The target is a signal recognition particle SRP54 helical bundle domain-containing protein from unclassified Bacillota, possibly just one domain of it: MGLFEDMERLKLRFLTAFEGLARRGVISEDDLTEIIDLVDRLDELSEEEIREKLGRFIPGDTDAHPA

The starting binder is a nanobody of 126 residues, numbered sequentially rather than by an antibody scheme: QVQLVESGGGLVQAGGSLRLSCAASGNIGNVSLTGWYRQTPGSQRELVATIILPRNRPAGNTNYVDSVKGRFTISGDNAKNTVYLQMSSLKPEDTAVYYCNLDKVDEDTGEEYSYWGQGTQVTVSS

This is the structural model for those sequences.
Amino acid sequence: MGLFEDMERLKLRFLTAFEGLARRGVISEDDLTEIIDLVDRLDELSEEEIREKLGRFIPGDTDAHPA
Amino acid sequence: QVQLVESGGGLVQAGGSLRLSCAASGNIGNVSLTGWYRQTPGSQRELVATIILPRNRPAGNTNYVDSVKGRFTISGDNAKNTVYLQMSSLKPEDTAVYYCNLDKVDEDTGEEYSYWGQGTQVTVSS
């Protein structure tokens, strides 16, 4: 009960935040599409993979990925 | 400020099918987590299925409790702000009041909001 619902609420929080960033122009629509795909598979990613793959889209939270 | 209205419940024989609808009105936000829960007297509400609904993109991730996998399907229609639960191969054990739930997060404050419908009775006779 708790873990299943906790993961889905975490996905909701990520998507809410990133959709907001896209709407404000901080990330692109292409970035948002990639983020949605990653968040859909969030339970399949290790903590390291989450930091690597999603961290590049969060300004100042982790090392933003240079192009 | 979100209202949820469930419909589609009723009496059905074991092996039968029903489709529940949950119509949302009000400010549901740009992304919502919508789910179906069920409850029998004397028990806590139990999660049945969830779906993530972005406003401007196809419905996202779906999940089910093990006891309904392969029998129930959750789906969304963003144009109508409506979520469906298609129930097939119904068993007497599926008899319950089914509630629709919608969760959203305010993108500016991070506050969570949770809304519930009034419930719809599903009765499966043997």

The site is a helical surface where the target's hydrophobic Phe4, Leu12, Leu15 and Ile36 lie among charged residues. The binder's CDR1 loop covers Leu12, CDR2 reaches Leu15 and Ile36, and acidic residues in CDR3 pair with target Arg9, Arg13 and Arg23. The nanobody framework meets the target at Phe4, Glu5 and Glu8. Every structure and every effect on binding described here comes from computation, not experiment. Each variant is made from the best design so far, the incumbent, and compared with it.

Changing valine 31 to phenylalanine in the binder's CDR1 is predicted to be harmful. The valine rests against target Leu12, Leu15 and Glu19, whereas the variant cannot be placed on the target with confidence. The ring may be too bulky for that space, though there are no reliable contacts to confirm this.

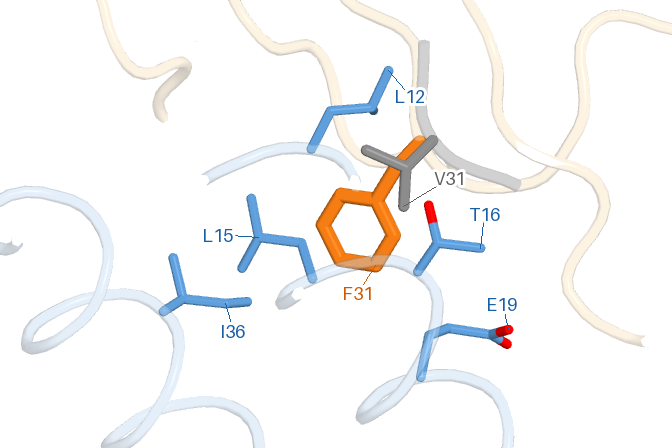
Valine 31 to phenylalanine, with the old side chain in gray, the new one in orange, and target Leu12, Leu15, Thr16, Glu19 and Ile36 in blue. Only one of the repeated predictions is pictured each time, with dashes for its possible hydrogen bonds; the description keeps to bonds found in a majority of the models.

In CDR3, glutamate 107 to phenylalanine is expected to leave affinity about the same. A salt bridge to target Arg23 gives way to packing against Thr16, Ala17, Gly20 and Arg24, and binder Glu112 stops leaning on target Arg13. The new packing seems only to repay the losses, and the glutamate stays.

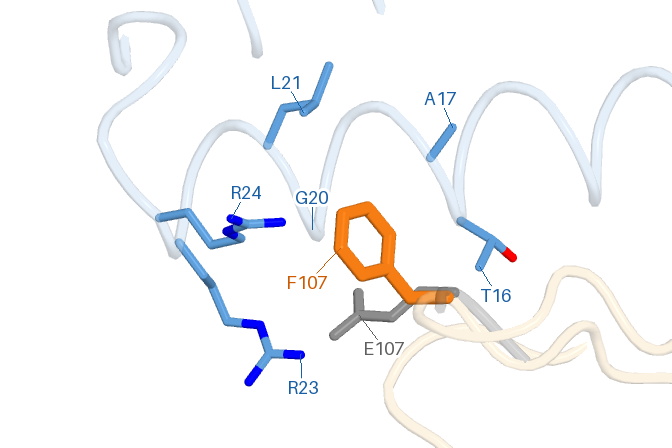
Glutamate 107 to phenylalanine, near target Thr16, Ala17, Gly20, Arg23 and Arg24.

Threonine 50 to asparagine, in CDR2, is predicted to be harmless but brings no gain. Threonine only grazes target Phe4 and Glu8, and asparagine grazes Glu8. Trading small polar side chains at so light a contact apparently matters little, and the starting design remains the incumbent.

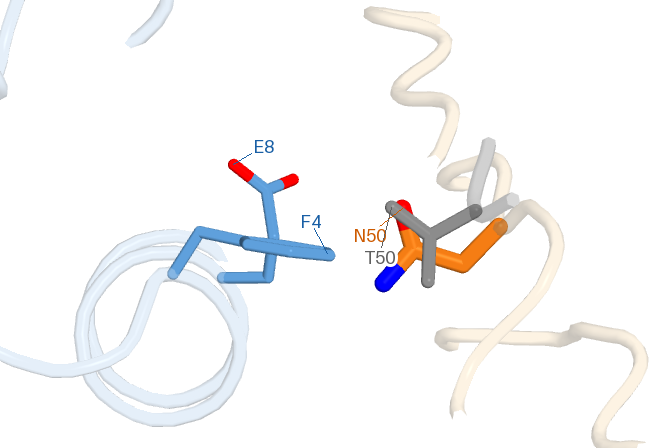
Threonine 50 to asparagine, beside target Phe4 and Glu8.

The variant with threonine 34 to valine in CDR1 is predicted to bind better and becomes the incumbent. Neither side chain holds a lasting contact with the target. Elsewhere, binder Thr50 settles against target Glu8, while binder Val31 lets go of target Leu12 and binder Ile52 of target Lys11. These shifts do not clearly explain the gain. Valine keeps threonine's branched shape with a methyl in place of the hydroxyl, so it may improve packing within the nanobody.

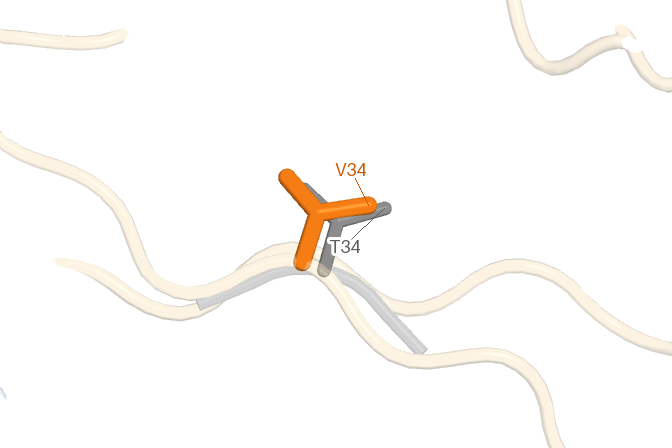
Threonine 34 to valine, with no target residue close enough to be drawn.

Changing isoleucine 52 to leucine in CDR2 is expected to reduce affinity. Isoleucine touches target Leu15, and leucine adds Lys11 and Leu12. However, binder Thr50 loses its packing and hydrogen bond with target Glu8, and binder Asn30 leaves target Arg23. Together these losses may outweigh the gains, which is a reason to look beyond the changed residue.

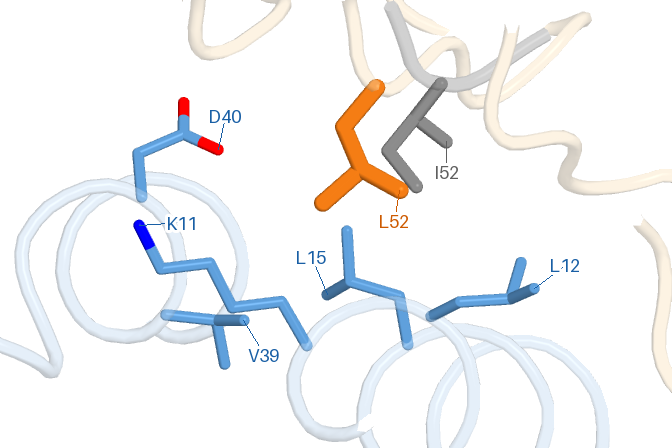
Isoleucine 52 to leucine, among target Lys11, Leu12, Leu15, Val39 and Asp40.

With serine 32 to arginine in CDR1, the nanobody is predicted to bind worse. Both residues merely brush target Leu12. Binder Arg57 gains hydrogen bonds to target Thr33 and the Glu29 backbone but loses a salt bridge to Glu19, and binder Asn30 comes away from target Arg23. The long side chain finds no partner and may disturb the neighbouring loops.

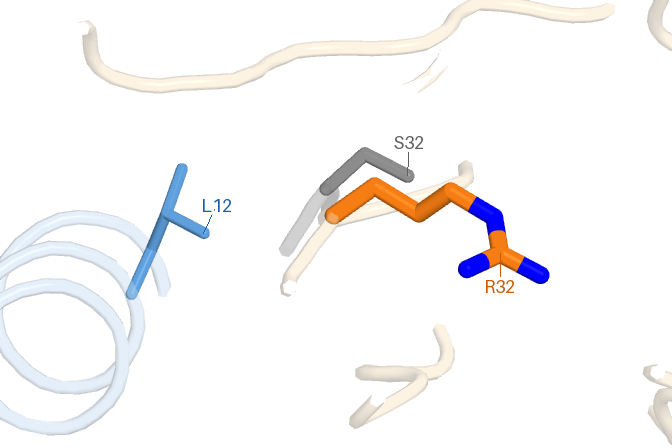
Serine 32 to arginine, next to target Leu12.

Isoleucine 52 to phenylalanine makes little difference to predicted binding, so isoleucine stays. Like leucine, the ring reaches target Lys11, Leu12 and Leu15 and costs binder Thr50 its hold on target Glu8. That loss alone therefore cannot explain the leucine result. Perhaps the larger ring compensates better, or it matters that binder Asn30 keeps its contact this time.

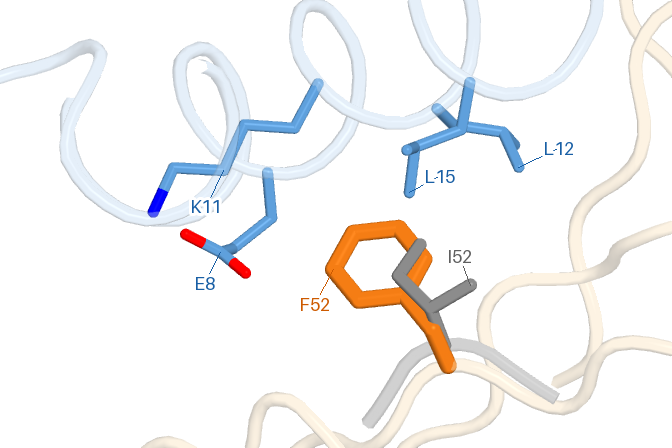
Isoleucine 52 to phenylalanine, with target Glu8, Lys11, Leu12 and Leu15.

Serine 32 to proline is predicted to be very harmful. The serine has only a glancing contact with target Leu12, yet the variant yields no dependable bound structure. Proline restricts the backbone and removes its amide hydrogen, so it plausibly distorts CDR1 between Val31 and Leu33, both of which face the target.

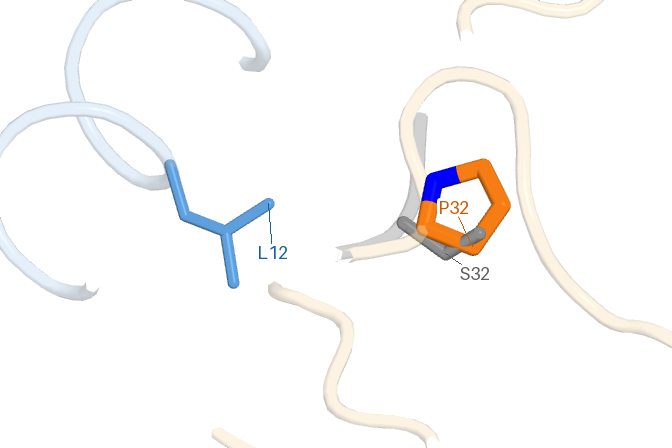
Serine 32 to proline, shown with target Leu12.

In CDR3, aspartate 103 to tyrosine is expected to enhance affinity, and it joins Val34 in the incumbent. The aspartate forms a salt bridge with target Arg9, while the tyrosine lies against both Arg9 and Leu12. Binder Val31 regains target Leu12 but leaves Leu15, and binder Val105 withdraws from Leu12. In the framework, Asn61 and Val65 pick up target Asp40 and Phe4, respectively. An aromatic ring can cover both an arginine and a leucine, which may be worth more here than the charge pair.

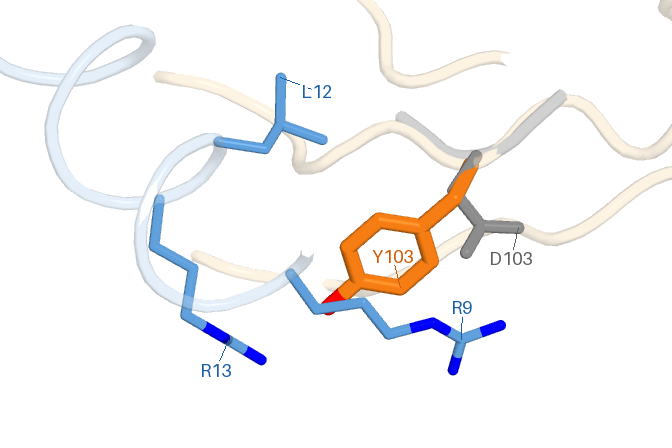
Aspartate 103 to tyrosine, beside target Arg9, Leu12 and Arg13.

The variant carrying threonine 50 to histidine is predicted to bind worse. In this incumbent the threonine hydrogen-bonds to target Glu8. Histidine presses against Glu5 and Glu8 without that bond, and binder Val65 loses target Phe4. Since asparagine is tolerated in the starting design, the ring's size may be part of the problem.

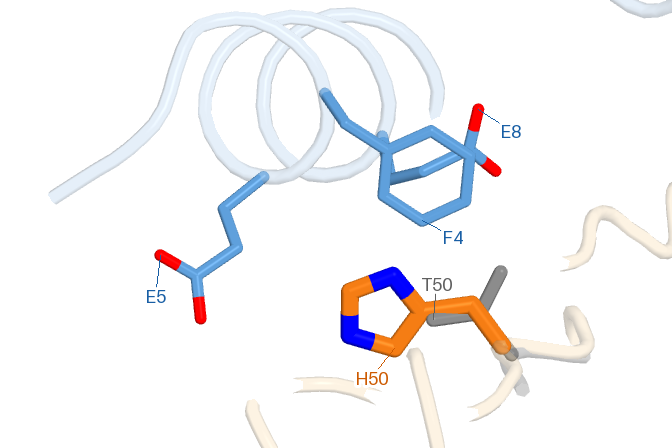
Threonine 50 to histidine, near target Phe4, Glu5 and Glu8.

Valine 31 to isoleucine is predicted to be neutral and is not carried forward. Both side chains contact target Leu12 and Thr16, with isoleucine exchanging Glu19 for Leu15. Binder Tyr103 gains a hydrogen bond to target Arg13 as binder Glu112 loses its packing there. The position seems to have room for an extra carbon, though not for phenylalanine's ring.

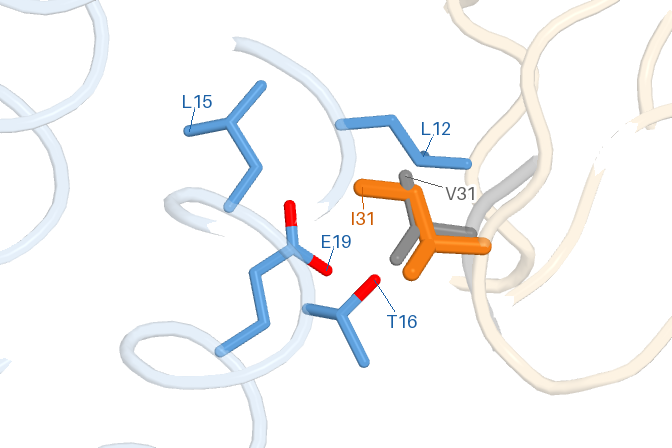
Valine 31 to isoleucine, among target Leu12, Leu15, Thr16 and Glu19.

Lower affinity is expected from asparagine 30 to glycine in CDR1. The asparagine rests on target Arg23, and glycine has no side chain to replace that contact. Binder Arg55 also ends up near the like-charged Arg23, although binder Arg57 gains a salt bridge to target Glu29. Lost packing, repulsion and a more flexible loop could all contribute.

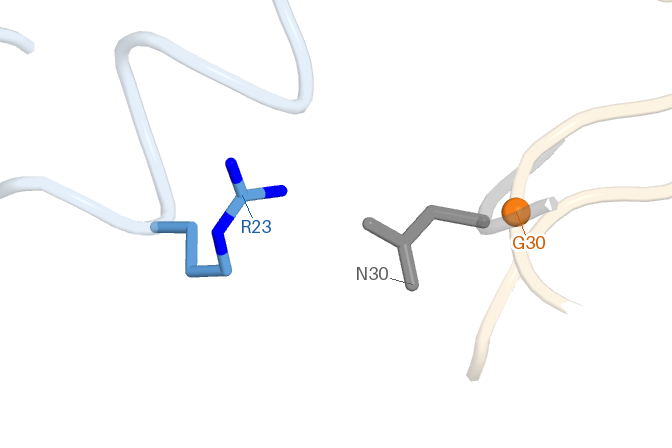
Asparagine 30 to glycine, next to target Arg23.

Proline 54 to isoleucine, in CDR2, is predicted to be helpful and is carried forward with Val34 and Tyr103. Proline only skims target Glu19, whereas isoleucine packs against target Ile36. Binder Asn30, Val31 and Ile52 gain contacts with target Glu19, Leu15 and Lys11, respectively, while the losses include the salt bridge from binder Arg57 to Glu19. The new hydrophobic contact is a likely source of the gain, and a less constrained backbone may also help.

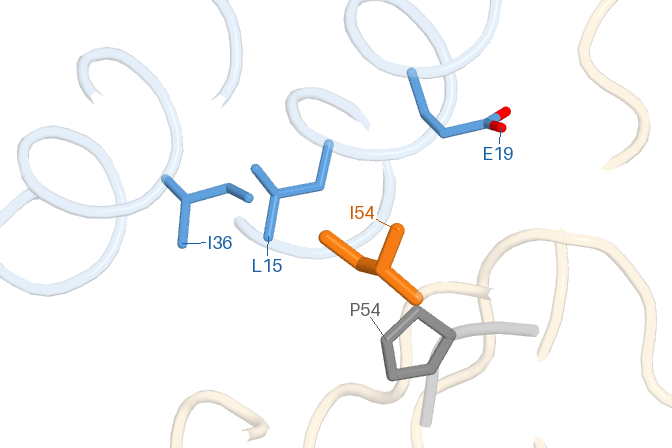
Proline 54 to isoleucine, with target Leu15, Glu19 and Ile36.

Changing leucine 33 to arginine in CDR1 is expected to reduce affinity sharply. Leucine fits against target Glu8, Arg9 and Leu12, and arginine keeps only Leu12. Binder Tyr37 also loses its hydrogen bond and packing with target Glu5. A long, positive side chain so near target Arg9 probably disrupts this closely packed patch, and new salt bridges elsewhere do not make up for it.

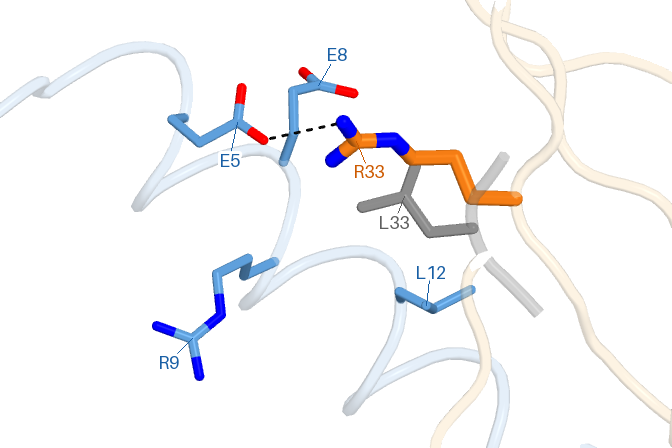
Leucine 33 to arginine, among target Glu5, Glu8, Arg9 and Leu12.

The variant with valine 105 to glutamate in CDR3 is predicted to bind about as well as the incumbent, which stays. Valine packs against target Arg13, and glutamate forms a salt bridge with it. But binder Glu112 loses its own bridge to that arginine, so the change appears mainly to swap one acidic partner for another.

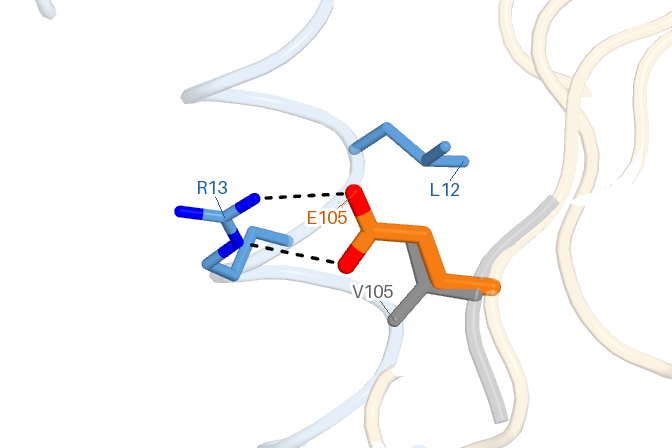
Valine 105 to glutamate, beside target Leu12 and Arg13.

Serine 32 to leucine is predicted to be harmful. Despite being hydrophobic, leucine engages target Leu12 no more than serine does, and binder Val65 slips off target Phe4. The contacts explain little, but together with arginine and proline, this result suggests that the loop needs a small residue with an ordinary backbone here.

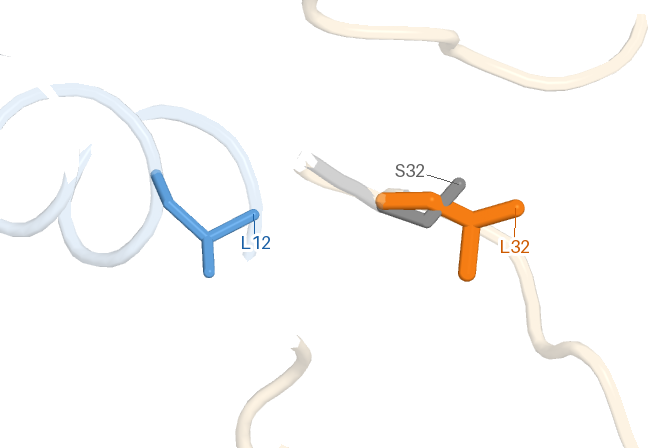
Serine 32 to leucine, near target Leu12.

The best design overall combines threonine 34 to valine, aspartate 103 to tyrosine and proline 54 to isoleucine. It is predicted to bind far better than the start, and its interface is modelled with confidence.

Its sequence is: QVQLVESGGGLVQAGGSLRLSCAASGNIGNVSLVGWYRQTPGSQRELVATIILIRNRPAGNTNYVDSVKGRFTISGDNAKNTVYLQMSSLKPEDTAVYYCNLYKVDEDTGEEYSYWGQGTQVTVSS

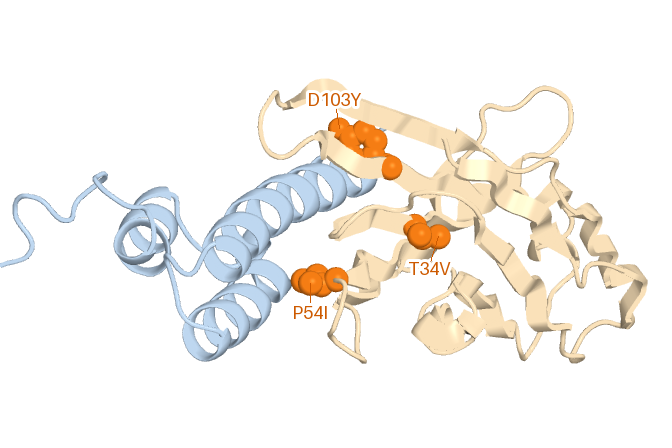
The final complex, with the target in pale blue, the binder in pale orange, and the changed side chains Val34, Ile54 and Tyr103 as orange spheres.

Against this target, the predictions favor hydrophobic coverage of Leu12, Leu15 and Ile36. On the binder, that means valine or isoleucine at 31, leucine at 33, isoleucine or phenylalanine at 52, and isoleucine at 54. Tyrosine at 103 spans target Arg9 and Leu12 and, in the final model, hydrogen-bonds to Arg13. Valine is favored at binder position 34, apparently as indirect support.

Around this centre, the favored design keeps hydrogen bonds from binder Tyr37 to target Glu5 and from binder Thr50 and Asn63 to target Glu8. Framework Leu47 and Val65 cover target Phe4, and binder Arg57 and Asn61 hold the target stretch from Glu29 to Asp40. Of these binder residues, only Thr50 is tested by a change. Binder Glu107 pairs with target Arg23 and Arg24, and binder Glu112 with target Arg13, although phenylalanine is tolerated at 107 in the starting design and another acid at 105 adds nothing.

The predictions disfavor phenylalanine at binder position 31, histidine at 50, leucine at 52, glycine at 30 and large side chains at 32. They weigh most heavily against proline at 32 and arginine at 33, favoring a CDR1 that keeps its small serine beside a closely packed leucine.